# Minibinder design against an RRM domain-containing protein

The target is an RRM domain-containing protein from Osteoglossocephalai.

Target sequence: MNSNTHVIQVTNVSPSTTSEQMRTLFGFLGTIEELKLFPPDDSPLPVTSRVCFVKFLEAESVGVSQHLTNTVFVDRALIVVPFAEAKQPARVACS

Starting binder sequence: MEKLGKKARIIIEAAEEELSKEELEENIRIMEEKGENFVEMIKKYDGLSKKQLRRLLKAYYVAYAAFSPELKKMARVFKKALKLLN

The predicted pose of the binder on its target:
């Protein structure tokens, strides 16, 4: 049973997808506090897919966002899963 | 076919109103090629509140209309579904 997280991990993202496109899509599901796409928009790395992490203001948005799993975005179906946030033990010590 | 809930049936009604049988079959085939199953997707809608479903349908509309050129016709389905959900 997953904890009450505010973060999703989105995989199988097209290498041509930008962080602005991801923000546009996931912004319908809730207010976004942070969004990070890897590799970044301006990266020259040749990759076959990208990974995006989205932190929502409301934990409810995580559950709704999972319904975008297997939804075609750009050229392939996304995979959206909750991303477990570490309990506060390592925040002050995390490197 | 398994029994579909009320919200899933709204999406089916929208699809039948907006697309010919041939168009719908073609778009479902493209979705399946890309890893998306239309029927399985809509079966999960009855677990959502009406407000949550509206947000999701708007996201689907944009995904298909703006960002998924081979599936642009599906955008019409989700736009119609938003009207019917009202």
């Amino acid at each position: 049973m997953n904890s009450n997280t505010h973060v999703i991990q989105v995989t199988n993202v097209s290498p041509s997808t930008t962080s602005e496109q991801m923000r546009t899509l996931f912004g319908f599901l809730g207010t976004i506090e942070e969004l990070k796409l890897f590799p970044p928009d301006d990266s020259p790395l040749p990759v076959t897919s990208r990974v995006c992490f989205v932190k929502f203001l409301e934990a409810e948005s995580v559950g709704v966002s999972q319904h975008l799993t297997n939804t075609v975005f750009v050229d392939r179906a996304l995979i959206v899963v909750p991303f477990a946030e570490a309990k506060q033990p390592a925040r002050v010590a995390c490197s | 076919m398994e029994k579909l809930g009320k919200k899933a049936r709204i999406i089916i009604e929208a699809a039948e109103e907006e697309l010919s049988k041939e168009e719908l079959e073609e778009n479902i085939r493209i979705m399946e090629e890309k890893g998306e199953n239309f029927v399985e997707m809509i079966k999960k809608y009855d677990g959502l509140s009406k407000k949550q479903l509206r947000r999701l349908l708007k996201a689907y509309y944009v995904a298909y209309a703006a960002f998924s050129p081979e599936l642009k016709k599906m955008a019409r389905v989700f736009k119609k579904a938003l009207k019917l959900l009202n």

All structures and effects described here are computed predictions, not measurements.

Trial 1. Mutating the binder's Lys34 to Leu and Ala63 to Asp ranks far worse than the starting design. In the parent, Lys34 on helix 2 rests against target Val72, and Ala63 on helix 4 lies near target Leu25, Val72 and Phe73. Burying a charge among those nonpolar residues could be costly, but the variant cannot be placed reliably on the target and neither mutation is tested alone.

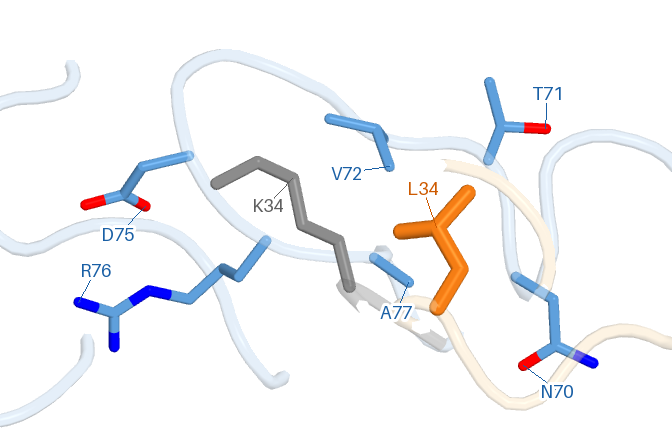
Lys34 to Leu, overlaid on the parent's pose near target Val72 and Ala77, with the old side chain gray, the new one orange and target residues blue. The close-ups each come from a single predicted structure, whose polar contacts are dashed; the discussion ignores those that don't recur across predictions.

Trial 2. With Glu36 to Val, in a binder loop, predicted affinity is higher. Glu36 touches target Asn70, Thr71 and Val72 and hydrogen bonds to the Val72 backbone, whereas valine touches only Asn70. The gain may come from resettling nearby, as binder Ala63 meets target Phe73 and binder Tyr64 meets target Thr71. This variant becomes the parent.

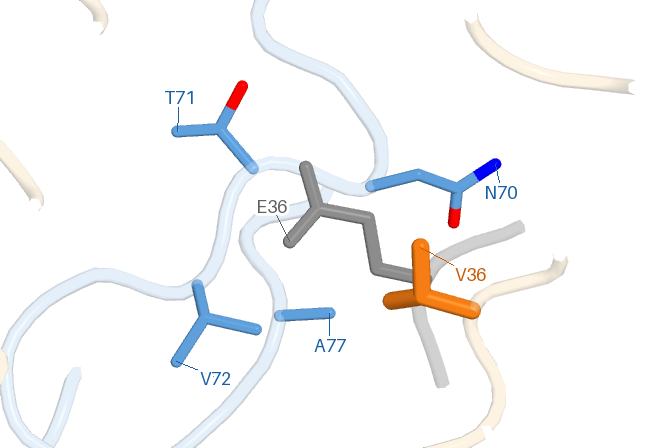
Glu36 to Val beside target Asn70, Thr71 and Val72.

Trial 3. Four mutations, Leu48 to Met, Gln52 to Trp, Arg55 to Gln and Lys58 to Met, together score below the parent. Both methionines keep their predecessors' partners, target His67 and Phe28 respectively. Trp52 adds contact with target Leu29 and Glu60, while Gln55 gives up Leu29. These shifts single out no cause, and the set is dropped.

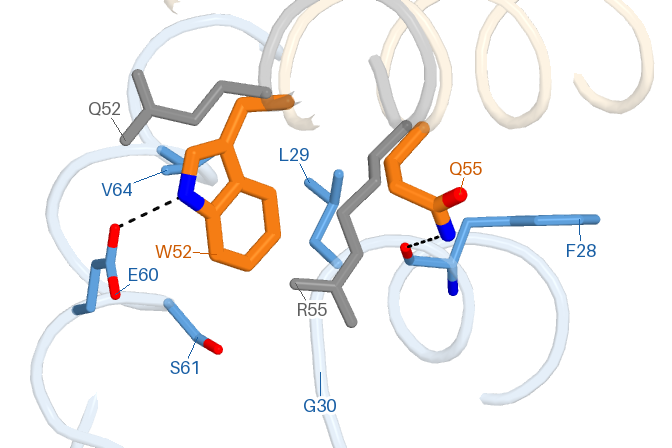
Gln52 to Trp and Arg55 to Gln near target Phe28, Leu29, Glu60 and Val64.

Trial 4. Met41 to Tyr with Arg55 to Met makes the design more likely to bind, by the model. On helix 3, Met41 only grazes target Asn70, but tyrosine lies against Asn70 and Thr71 and hydrogen bonds to the latter. Met55 stays on target Leu29 and loses arginine's hydrogen bond to the target Phe28 backbone. Binder Lys7 also gains a hydrogen bond to target His67. Both mutations carry forward.

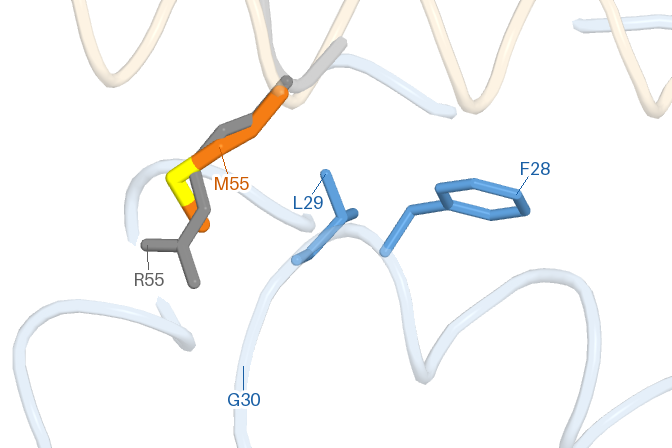
Arg55 to Met beside target Phe28, Leu29 and Gly30.

Trial 5. Tyr60 to Asp plus Pro69 to Val ranks about level with the parent. Tyr60 on helix 4 touches target Leu68 and hydrogen bonds to the target His67 backbone, and aspartate trades both for a hydrogen bond to target Thr71. In the loop after that helix, Val69 adds side-chain contact and a backbone hydrogen bond with target Val74. Gains and losses may cancel, and the parent stays.

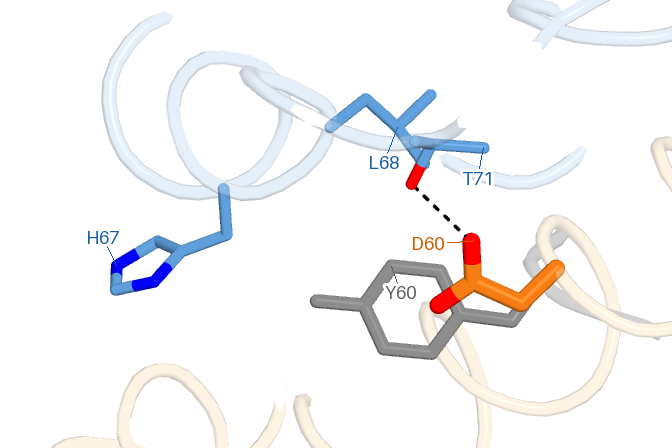
Tyr60 to Asp near target His67, Leu68 and Thr71.

Trial 6. Predicted affinity is far lower for Tyr64 to Arg. This helix 4 tyrosine covers target Thr71 and Val72 and hydrogen bonds to the Val72 backbone. Arginine merely brushes Thr71, and binder Lys34 loses Val72 as well. A flexible, charged chain appears to be a poor substitute for a flat ring against this target strand, so Tyr64 is kept.

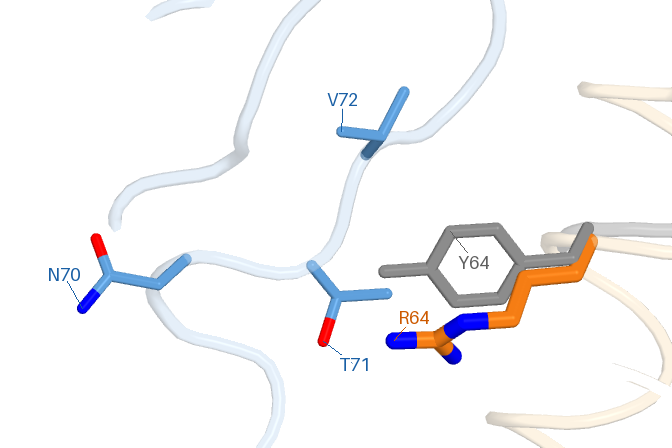
Tyr64 to Arg beside target Asn70, Thr71 and Val72.

Trial 7. Reverting Met55 to Arg leaves predicted affinity essentially unchanged. Arginine regains the hydrogen bond to the target Phe28 backbone, and both side chains are long enough to lie on target Leu29. Since either serves, the gain in trial 4 probably comes from binder Tyr41. The parent keeps Met55.

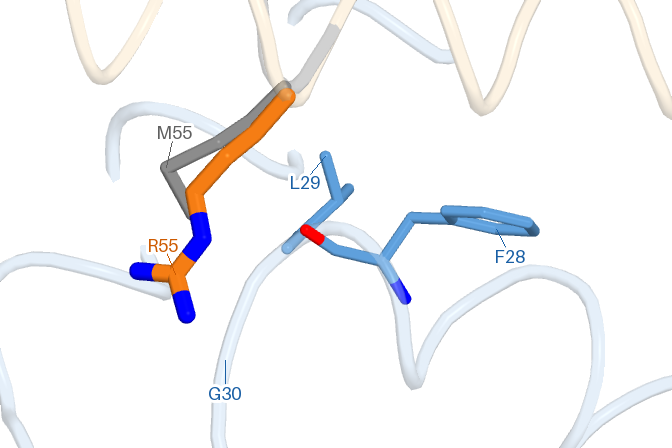
Met55 to Arg beside target Phe28 and Leu29.

Trial 8. Leu71 to Met, in the loop after helix 4, ranks worse and is not kept. Methionine still reaches target Val72, but binder Lys34 loses its contact with that valine and its hydrogen bond to the target Asp75 backbone. Leucine's branched shape may hold this corner of the interface together better than a flexible chain does.

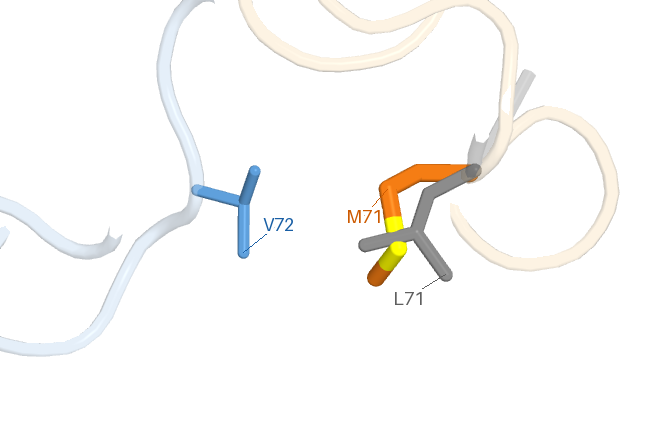
Leu71 to Met against target Val72.

Trial 9. The pair Tyr41 to Arg and Ala59 to Leu scores far below the parent. Arg41 keeps the hydrogen bond to target Thr71 but no longer lies against it. Ala59 on helix 4 touches target Phe28 and Leu29, and leucine extends further, to target Leu25 and Leu68. The extra bulk may crowd this hydrophobic patch, though the two effects are not separated. Neither mutation is kept.

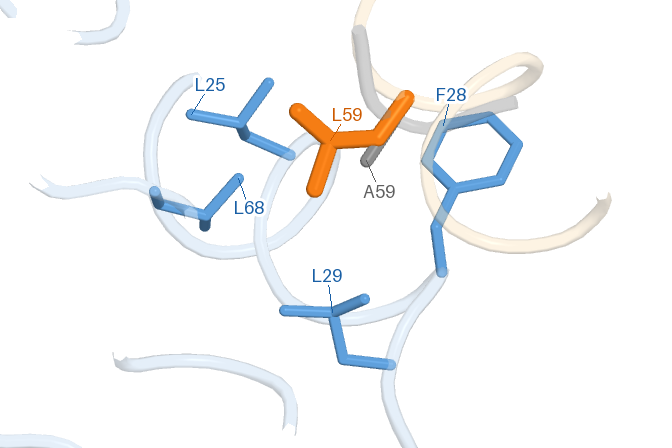
Ala59 to Leu among target Leu25, Phe28, Leu29 and Leu68.

Trial 10. Tyr60 to Lys makes no appreciable difference to the ranking. Lysine's carbon chain keeps the contact with target Leu68, and its hydrogen bond goes to target Thr71 instead of the His67 backbone. Binder Tyr41 shifts the opposite way, from Thr71 toward target Gln66 and His67. This exchange of partners may explain the tie, and the parent is unchanged.

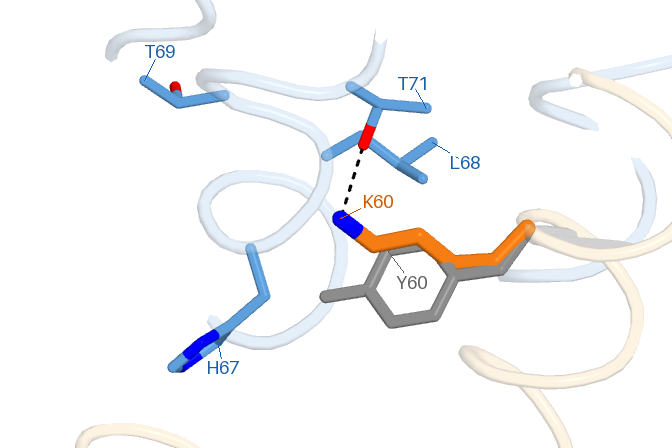
Tyr60 to Lys near target His67, Leu68 and Thr71.

Trial 11. With Tyr41 to Gln and Tyr64 to Trp, the design is much less likely to bind, by the model. Gln41 hardly reaches target Thr69 and Asn70 and loses Thr71. Trp64 still hydrogen bonds to the target Val72 backbone but no longer rests on that residue. Thinner coverage of the strand is a plausible cause, with either mutation potentially responsible. Both tyrosines stay.

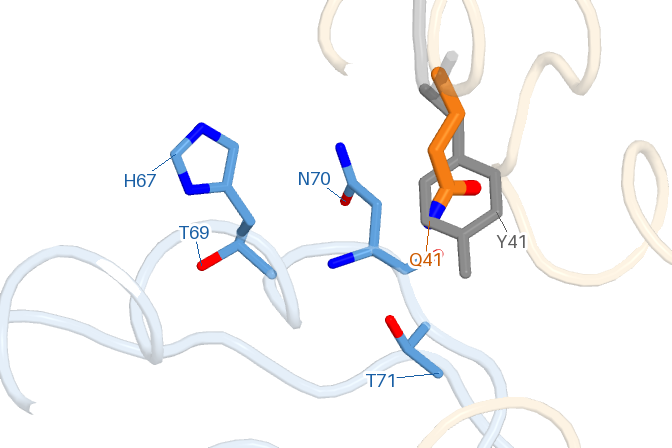
Tyr41 to Gln near target Thr69, Asn70 and Thr71.

Trial 12. Ala59 to Val lowers predicted affinity. Like leucine in trial 9, valine adds target Leu25 and Leu68 to alanine's contacts, and here binder Leu56 loses Leu68. The site seems to have little spare room, and valine's branching next to the backbone also suits a helix less well. Alanine remains.

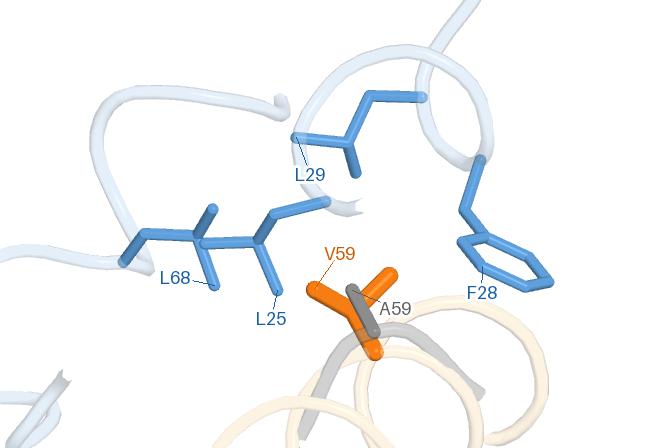
Ala59 to Val among target Leu25, Phe28, Leu29 and Leu68.

Trial 13. Combining Tyr41 to Gln with Phe67 to Ile ranks far worse. This time Gln41 hydrogen bonds to target His67, Thr69 and Asn70, but again leaves Thr71. At the end of helix 4, Phe67 sits against target Gln21, Thr24 and Phe73. Isoleucine exchanges Thr24 for target Val74 and loses the backbone hydrogen bond to that valine. Either lost ring could matter, and the variant is dropped.

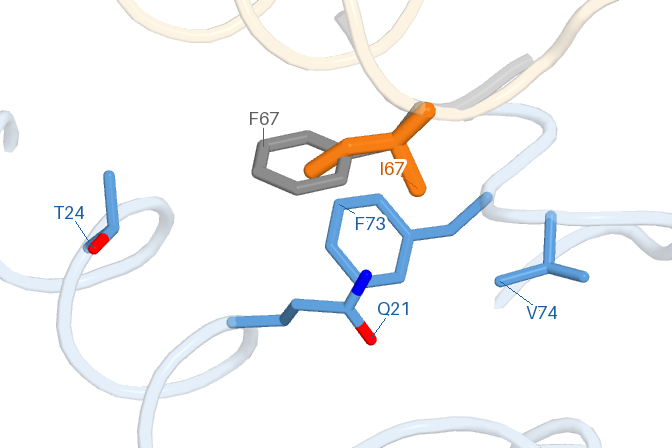
Phe67 to Ile near target Gln21, Thr24, Phe73 and Val74.

Trial 14. Lys44 to Val, Leu48 to Ile, Pro69 to Glu and Leu71 to Glu jointly give a much lower predicted affinity. The first three scarcely alter their contacts near target His67 and Val74. Glu71 nearly loses target Val72, as a charged group beside a nonpolar one might, and binder Lys34 also leaves it. That makes Glu71 the main suspect, though it is not isolated. None is kept.

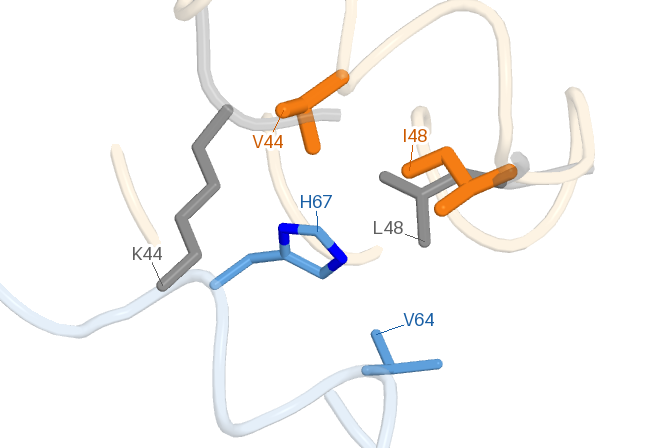
Leu48 to Ile and Lys44 to Val near target Val64 and His67.

Trial 15. Tyr41 to Leu with Pro69 to Val scores below the parent and is set aside. Leucine falls short of target Thr71 and has no polar tip to bond with it. Val69 again forms a backbone hydrogen bond with target Val74, but binder Phe67 loses its own. That exchange may leave nothing to offset the missing tyrosine.

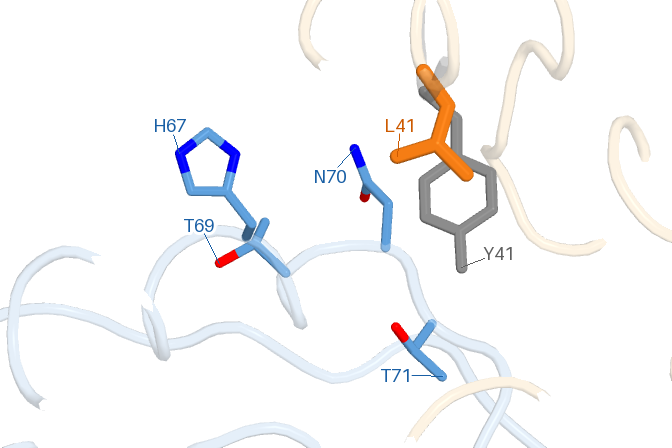
Tyr41 to Leu near target Thr69, Asn70 and Thr71.

Trial 16. By the model, Val62 to Phe plus Leu71 to Asn is less likely to bind. Val62 on helix 4 touches only target Phe28, while phenylalanine also reaches target Thr24, Leu25 and Phe73. Polar Asn71 makes little contact with target Val72, and binder Lys34 slips off it, as in the other variants lacking Leu71. This could mask any benefit from Phe62. The parent stays.

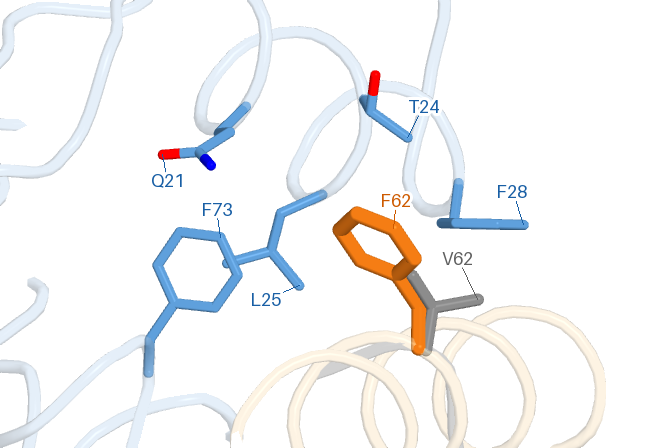
Val62 to Phe near target Thr24, Leu25, Phe28 and Phe73.

Trial 17. Together, Val36 to Glu, Tyr41 to Arg, Tyr60 to Lys and Ala63 to Asn rank better than the parent. Glu36 recovers target Thr71 and the hydrogen bond to the target Val72 backbone. Arg41 leaves Thr71 to bond with the target Thr69 backbone, while Lys60 touches and hydrogen bonds to Thr71. Asn63, uncharged unlike the aspartate of trial 1, bonds to the Val72 backbone and rests on target Phe73. These residues may work as a polar network along the strand, and none can be credited alone. All four are kept.

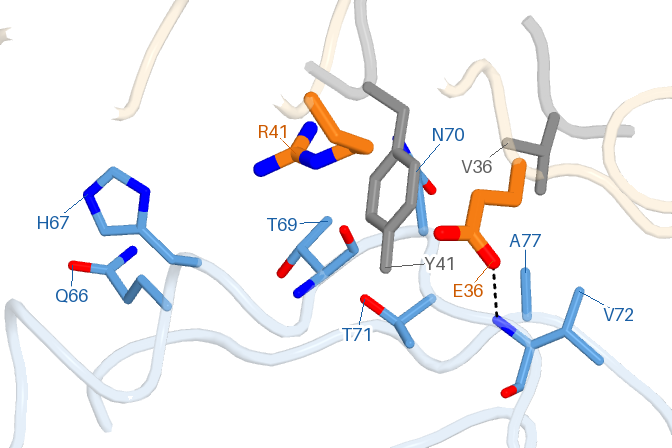
Tyr41 to Arg and Val36 to Glu along target Thr69, Asn70, Thr71 and Val72.

The trial 17 design is the best overall, ranking far above the start with a confidently predicted interface. Its net mutations are Met41 to Arg, Arg55 to Met, Tyr60 to Lys and Ala63 to Asn.

Final binder sequence: MEKLGKKARIIIEAAEEELSKEELEENIRIMEEKGENFVERIKKYDGLSKKQLRMLLKAKYVNYAAFSPELKKMARVFKKALKLLN

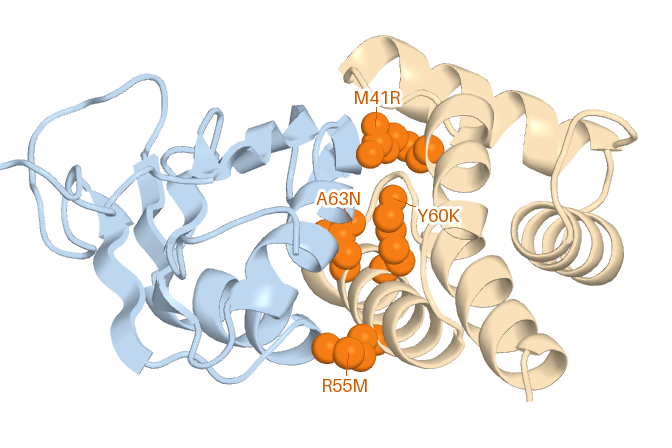
The final complex, with the target pale blue, the binder pale orange and side chains that differ from the start as orange spheres.

The predictions favor a binder that covers two neighboring target surfaces. Against the hydrophobic patch of target Leu25, Phe28, Leu29 and Leu68, binder helix 4 does best with a small alanine at 59, flanked by Leu56 and Val62. Binder position 55 accepts methionine or arginine, and Phe67 supplies a ring beside target Phe73.

Along the target stretch from Thr69 to Val74, the model favors backbone hydrogen bonds combined with close cover of Thr71 and Val72. Binder Tyr64 and Leu71 have the clearest support, since single mutations at each rank worse, and Lys34 and Ser68 contribute further backbone bonds. Binder position 41 does well as tyrosine, or as arginine in the company of Glu36, Lys60 and Asn63.

The changes to avoid, by these predictions, are added bulk at binder position 59, arginine at 64 and replacement of Leu71. Aspartate at 63, isoleucine at 67 and glutamine or leucine at 41 also look unfavorable, though each appears only alongside another mutation.